Side chains for a minibinder against a hemerythrin-like protein

How does a small protein cover greasy side chains while also satisfying the polar groups beside them? That is the problem posed by this site on a hemerythrin-like metal-binding protein from Geobacteraceae. Leucine, valine and phenylalanine share the surface with arginine, serine and glutamate, which generally need hydrogen-bond partners when water is pushed aside.

Target sequence: METSSATFTPTALHPHDEPRQCDSRYRSIIGRLNQMLDKLRRQPGCDLSGELDQLVTATLTHIGPEESFMALVAFPGAREHRLCHESISIDTAKLRYRLEMGKGALADEVEQIRALWLEHIEVHDRLFEAFLTSRG

Starting binder, 70 residues: SKEEQVRTARKTARVALRAIRRRKAAGRVDLVAIDFAIFYLKSTLEGVGEAGEEVIREFFEKLNEILTAN

Co-folded model of the target and the binder:
């Protein structure tokens, strides 16, 4: 049954020239989330502790330095951007707590984190790019 | 397009260098922010080739001038 494939089709690119820079900056994070969802689909209830460790590391390696750069250039949206990072971090921490309690990861929890990251990329990262372009 | 990537990267570089110069004059250089700026520029220039390498080289040259000035 292909019900999940109708939700997202990565091969259906729009005709306009979209910069690949946004995707490459988040490739590791989105890729790890997709791997976690793929593993859960194949093995419901599997232990994702290792995958989560890698996701947390990738997340922390990205968000802190990004916030520092936004502060450096005085991006007016830095506070709202940081609040989005906080929401992602909270949901990621909730997943970690669940795994430490031995309950296993739920696909909905991983999907929620992925959805927050995709919204972050599509909306908030675009605002930062626009700021940099307008000031340069 | 590669030309768009170069143009965007040059704008980003100018914003970053102005900010770094201001912070250096105030004695508050943030090496973490600078490192991310470099990552951001390289990511913007992914796949551009030699023209992108030149943008990065120019950025480092200007950065060095800022960081070594009194």
């Amino acid at each position: 049954m292909e019900t999940s494939s109708a939700t997202f089709t990565p091969t259906a690119l729009h005709p306009h020239d979209e910069p690949r820079q946004c995707d490459s900056r988040y490739r590791s994070i989105i890729g790890r989330l997709n791997q976690m969802l793929d593993k859960l689909r194949r093995q419901p209830g599997c232990d994702l502790s290792g995958e989560l460790d890698q996701l947390v590391t990738a997340t922390l390696t990205h968000i802190g330095p990004e916030e520092s750069f936004m502060a450096l250039v005085a991006f007016p949206g830095a506070r709202e951007h940081r609040l989005c990072h906080e929401s992602i971090s909270i949901d990621t921490a909730k997943l970690r707590y669940r795994l430490e309690m031995g309950k296993g990861a739920l696909a909905d929890e991983v999907e929620q984190i992925r959805a927050l990251w995709l919204e972050h990329i599509e909306v908030h990262d675009r605002l930062f790019e626009a700021f940099l372009t307008s000031r340069g | 397009s590669k030309e768009e990537q170069v143009r965007t990267a040059r704008k980003t570089a100018r914003v970053a260098l102005r900010a770094i110069r201001r912070r250096k004059a105030a004695g508050r250089v943030d090496l973490v922010a600078i490192d991310f700026a470099i990552f951001y520029l390289k990511s913007t220039l992914e796949g551009v080739g030699e023209a992108g390498e030149e943008v990065i080289r120019e950025f480092f040259e200007k950065l060095n001038e800022i960081l070594t000035a009194n």

The binder meets the target mainly through helices 1 and 2. Each trial alters the reference, meaning the best design so far, and is compared with it. All structures, and all verdicts on whether binding rises, falls or holds, are computed rather than measured.

Trial 1. Q: What does E4M do in helix 1? A: It is predicted to leave binding about the same. Neither glutamate nor methionine makes a lasting contact with the target, which may be why swapping charge for grease matters little. Binder I20 loses touch with target L72 at no evident cost, and the reference stays.

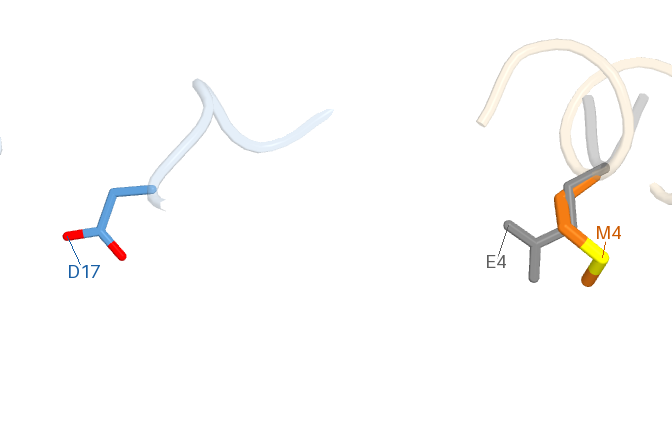
E4M near target D17, with the old side chain in gray, the new one in orange and the target in blue. In every panel, a dashed line is a polar contact in that particular model; the discussion ignores those that don't recur across predictions.

Trial 2. Q: How does V15A fare in helix 1? A: This change is predicted to diminish binding sharply and is dropped. Valine nestles against target V73, L132 and R135, whereas the alanine variant cannot be placed reliably on the target. A lone methyl group is probably too small to fill this largely nonpolar patch.

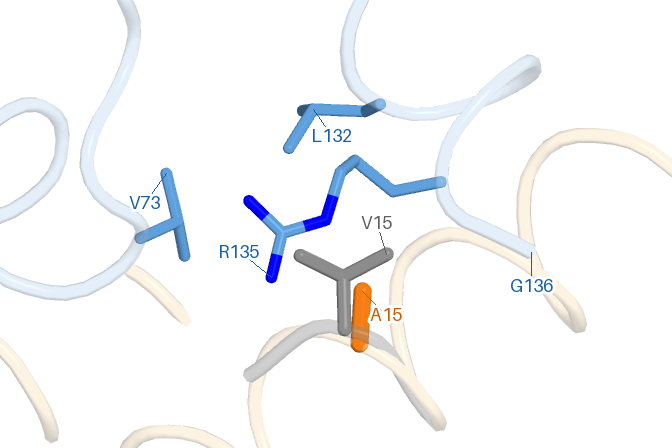
V15A with target V73, L132, R135 and G136.

Trial 3. Q: What about T12I, on the same helix? A: It is predicted to boost binding, and the variant becomes the reference. Threonine only grazes target F69 and L132, while isoleucine rests against L132. Trading a hydroxyl for more hydrocarbon plausibly makes a better partner for that leucine.

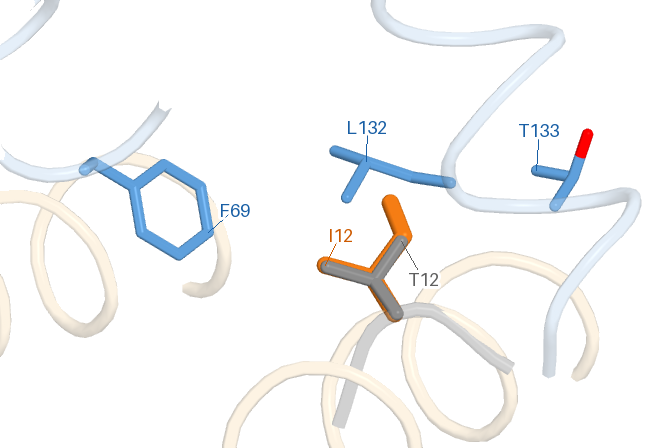
T12I with target F69, L132 and T133.

Trial 4. Q: What happens with F39I in helix 2? A: Binding is predicted to diminish, so F39 stays. Phenylalanine spans target R25 and H62, but isoleucine reaches only R25. Hydrogen bonds from binder T44 to target R25 and binder E46 to target S24 also disappear. The broad ring may help seat this whole stretch of the binder.

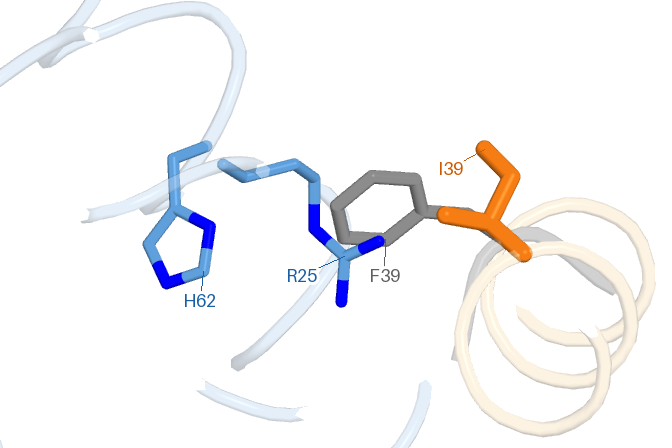
F39I beside target R25 and H62.

Trial 5. Q: How does Y40Q, one position along, compare? A: It is predicted to diminish binding greatly and is set aside. Tyrosine lies against target R25, F69, F128 and L132, linking the polar loop to the hydrophobic helical surface. With glutamine, no trustworthy arrangement of the complex emerges. An amide can form hydrogen bonds, but presumably cannot replace that wide aromatic face.

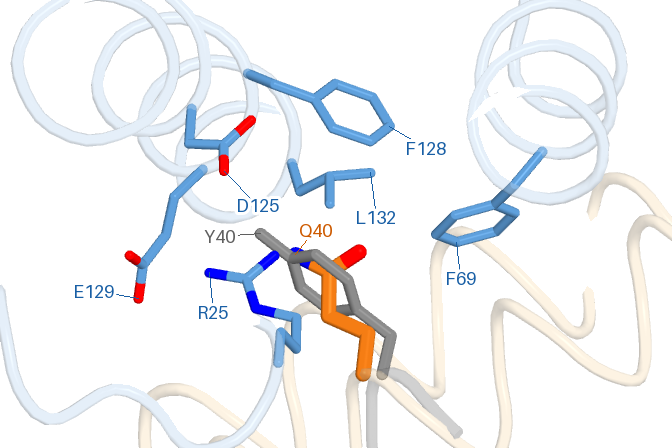
Y40Q among target R25, F69, D125, F128, E129 and L132.

Trial 6. Q: What does V32A do early in helix 2? A: The change is predicted to boost binding and joins T12I in the reference. Valine sits against target P65, whereas alanine only brushes P65 and S68. Binder Y40 also gives up its contact with target F69. These lighter contacts do not explain the gain.

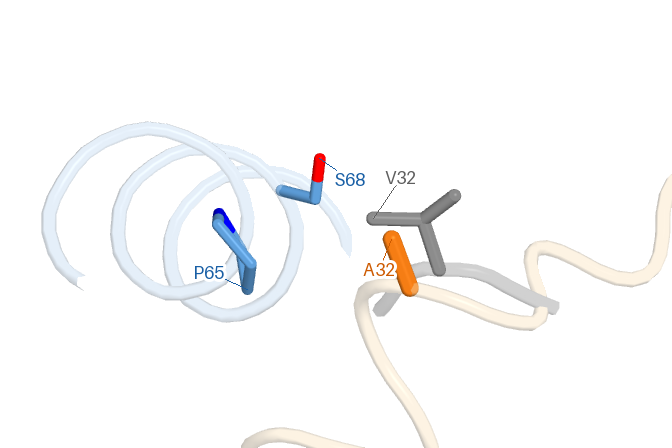
V32A beside target P65 and S68.

Trial 7. Q: What follows from S43Y, late in helix 2? A: Predicted binding diminishes steeply, and serine is retained. Its hydrogen bond to target R25 gives way to tyrosine contact with target Y26. Binder T8 gains target E129, but binder Y40 and T44 let go of R25, and binder E46 loses its hydrogen bond to target S24. The bulky ring seems to unsettle the fit along the target loop.

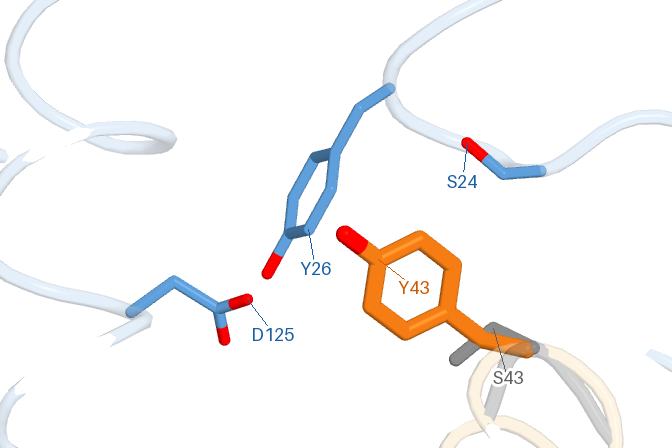
S43Y with target S24, Y26 and D125, the old binder superimposed on the new pose.

Trial 8. Q: What do R7E in helix 1 and F60E in helix 3 do together? A: The pair is predicted to boost binding, and both enter the reference. Neither position holds a contact with the target before or after. Elsewhere, binder I20 meets target L72, and binder S43 gains a backbone hydrogen bond to target S24. A more negative charge or subtly shifted helices might contribute, but neither change can be credited alone.

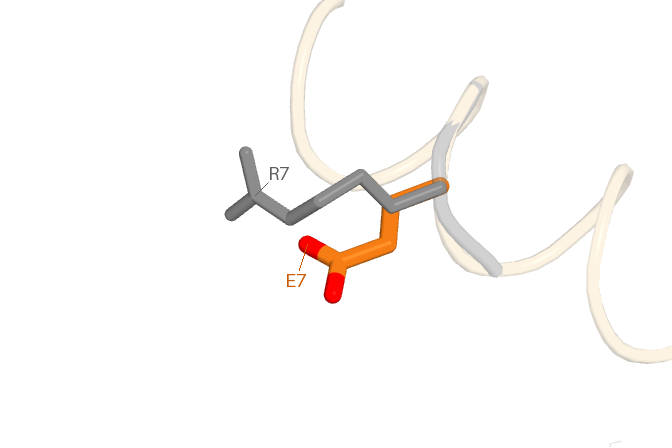
R7E, with no target residue near enough to draw.

Trial 9. Q: How does F36H fare in the middle of helix 2? A: It is predicted to diminish binding and is not kept. Phenylalanine covers target H62, P65, E66 and F69, and histidine keeps all but H62. Binder A16 also parts from F69, while binder S43 and T44 each lose a hydrogen bond to the target loop. A smaller, more polar ring probably fills this space less well.

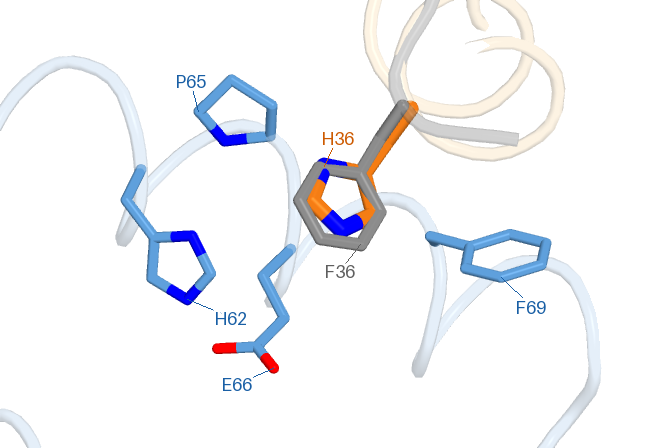
F36H with target H62, P65, E66 and F69.

Trial 10. Q: What about F39L with T44F, both in helix 2? A: Together they are predicted to diminish binding severely, so neither is adopted. Leucine merely skims target R25, where phenylalanine covered R25 and H62. Binder position 44 exchanges its hydrogen bond to R25 for contact with target E129. Binder I12 gains target T133, but two hydrogen bonds to target S24 vanish. The loop appears less well held, and either change could be responsible.

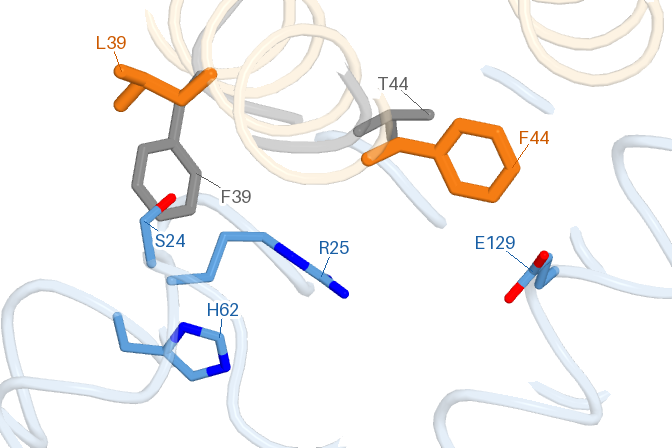
F39L and T44F with target S24, R25, H62 and E129.

Trial 11. Q: How do A32E and K42R, on the same helix, compare? A: Binding is predicted to hold roughly steady, leaving the reference as it is. Unlike the glancing alanine, glutamate leans on target P65 and hydrogen-bonds to target S68. Position 42 engages the target with neither side chain, while binder I12 picks up target T133. The cost of stripping water from glutamate may offset its new bond.

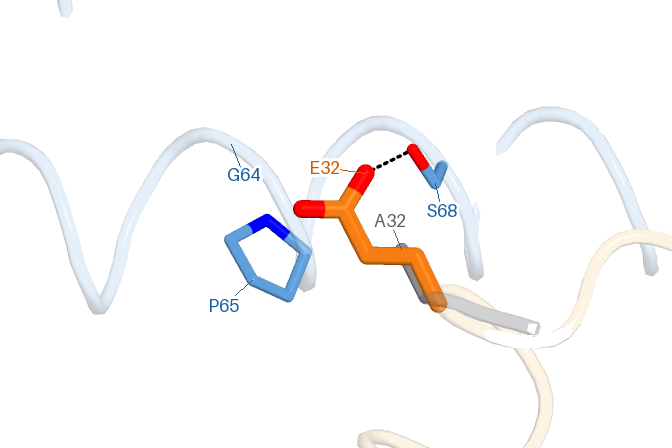
A32E beside target G64, P65 and S68.

Trial 12. Q: What happens with V15L and A19S in helix 1? A: They are predicted to preserve binding, and the reference stands. Leucine keeps valine's partners, target V73, L132 and R135, and serine keeps alanine's, target L72 and V73. Only the backbone hydrogen bond between binder S43 and target S24 is lost. The pair may be tolerated because position 15 remains hydrophobic and position 19 remains small.

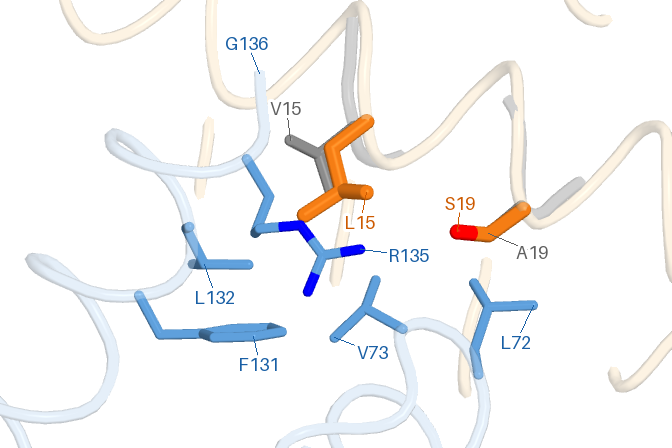
V15L and A19S with target L72, V73, F131, L132, R135 and G136.

Trial 13. Q: What does A19V do? A: This change is predicted to diminish binding, so alanine remains. Alanine touches target L72 and V73, but valine meets only L72. Along helix 1, V15 loses target L132 and I20 loses target L72. The branched side chain may prop the helix away from the surface.

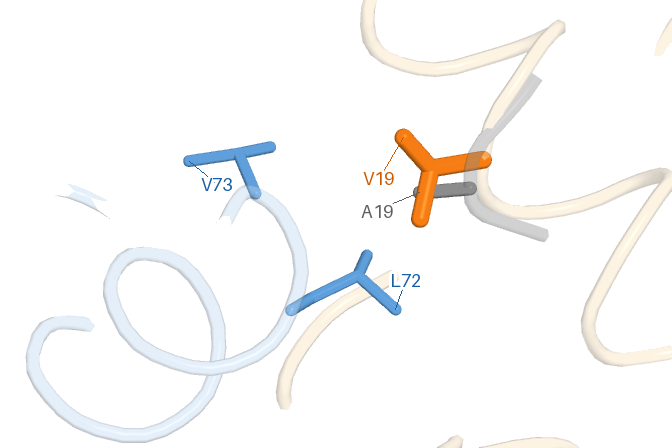
A19V beside target L72 and V73.

Trial 14. Q: How does F36L fare in helix 2? A: It is predicted to diminish binding sharply and is discarded. Of the ring's partners, target H62, P65, E66 and F69, leucine retains only P65 while adding S68. Binder A33 loses S68, and binder Y40 loses target R25 and L132. Hydrophobicity alone seems insufficient without the ring's flat shape and reach.

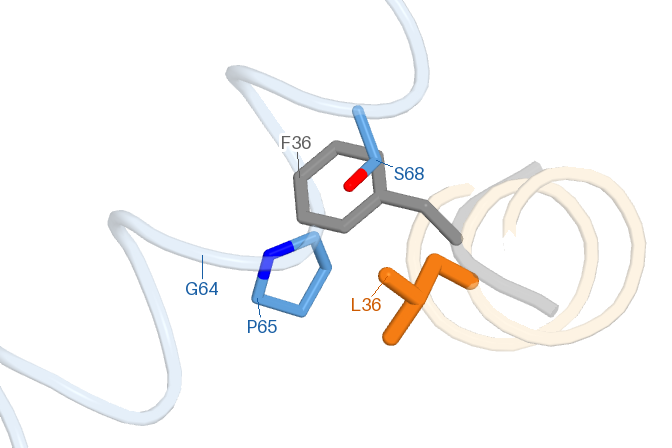
F36L with target G64, P65 and S68, the old binder superimposed on the new pose.

Trial 15. Q: What about the neighboring changes F36Y and A37T? A: Predicted binding diminishes, and neither is carried forward. Tyrosine keeps target P65, E66 and F69 but loses H62, while threonine touches F69 as alanine did. Binder A16 comes off F69, and hydrogen bonds to target S24 and R25 are reshuffled. Added bulk and hydroxyls may suit this snug region poorly, though the two effects cannot be separated.

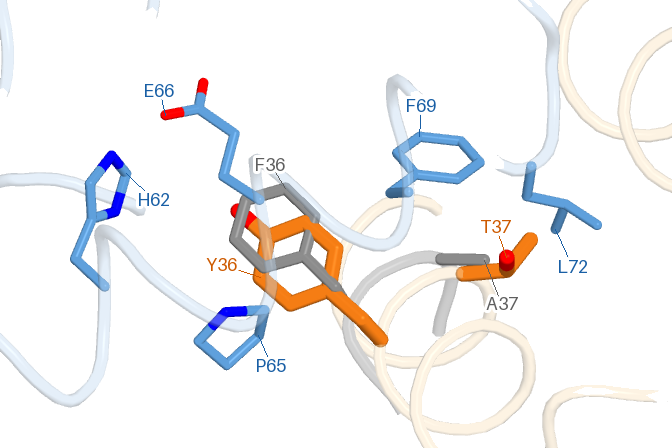
F36Y and A37T with target H62, P65, E66, F69 and L72.

Trial 16. Q: What follows from S43E in helix 2? A: It is predicted to diminish binding, so serine stays. Serine hydrogen-bonds to target S24 and R25. Glutamate bonds to S24 but leaves R25 and lands beside target D23, another negative charge. Binder Y40 and T44 also lose R25, while binder F36 trades target H62 for it. Repulsion and extra length are both plausible causes.

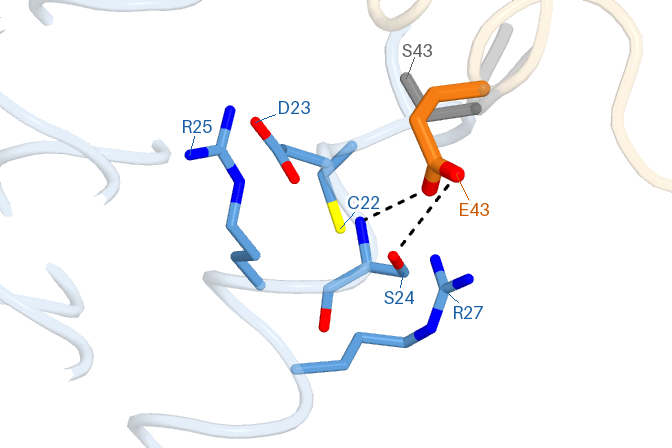
S43E with target C22, D23, S24, R25 and R27.

Trial 17. Q: What does A32V do in the current reference? A: Binding is predicted to stay about level, and alanine is kept. Valine restores firm contact with target P65, which alanine only brushes. The advantage of alanine in trial 6 does not reappear, so it may depend on the surrounding sequence.

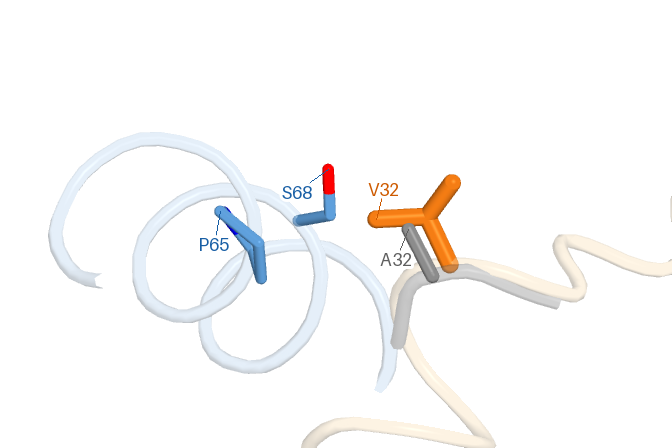
A32V beside target P65 and S68.

The best design in the series is the reference from trial 8, carrying R7E, T12I, V32A and F60E. It is predicted to bind far better than the start, and its interface is modelled with confidence.

Final sequence: SKEEQVETARKIARVALRAIRRRKAAGRVDLAAIDFAIFYLKSTLEGVGEAGEEVIREFEEKLNEILTAN

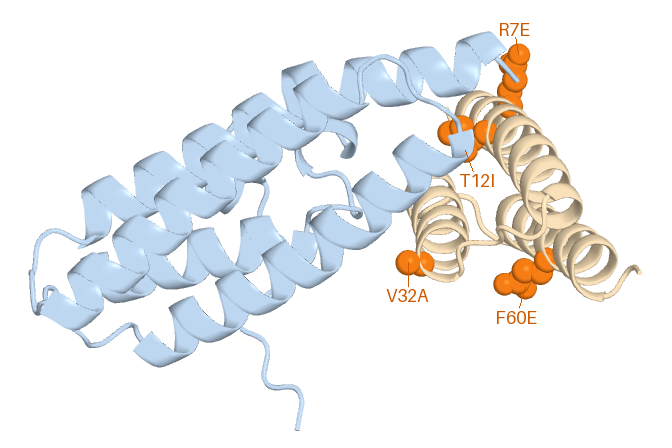
The whole final complex, with the target in pale blue, the binder in pale orange and side chains that differ from the start as orange spheres.

What does this target want from a binder? On helix 1, the predictions favor medium-sized hydrophobic side chains facing target V73 and L132: isoleucine at 12, and valine or perhaps leucine at 15, where alanine falls short. Position 19 does best small, close against target L72 and V73.

On helix 2, they favor three aromatic rings: F36 across target H62, P65, E66 and F69, F39 against R25 and H62, and Y40 against R25, F128 and L132. Beside the target loop, they favor small polar residues, with binder S43 and T44 hydrogen-bonding to target R25, while binder E46 forms a salt bridge with target R27. Binder position 32 is permissive, and glutamates at 7 and 60 are favored as a pair, away from the interface.

The predictions argue against replacing the three rings, crowding position 19, or putting a bulky or acidic side chain at 43.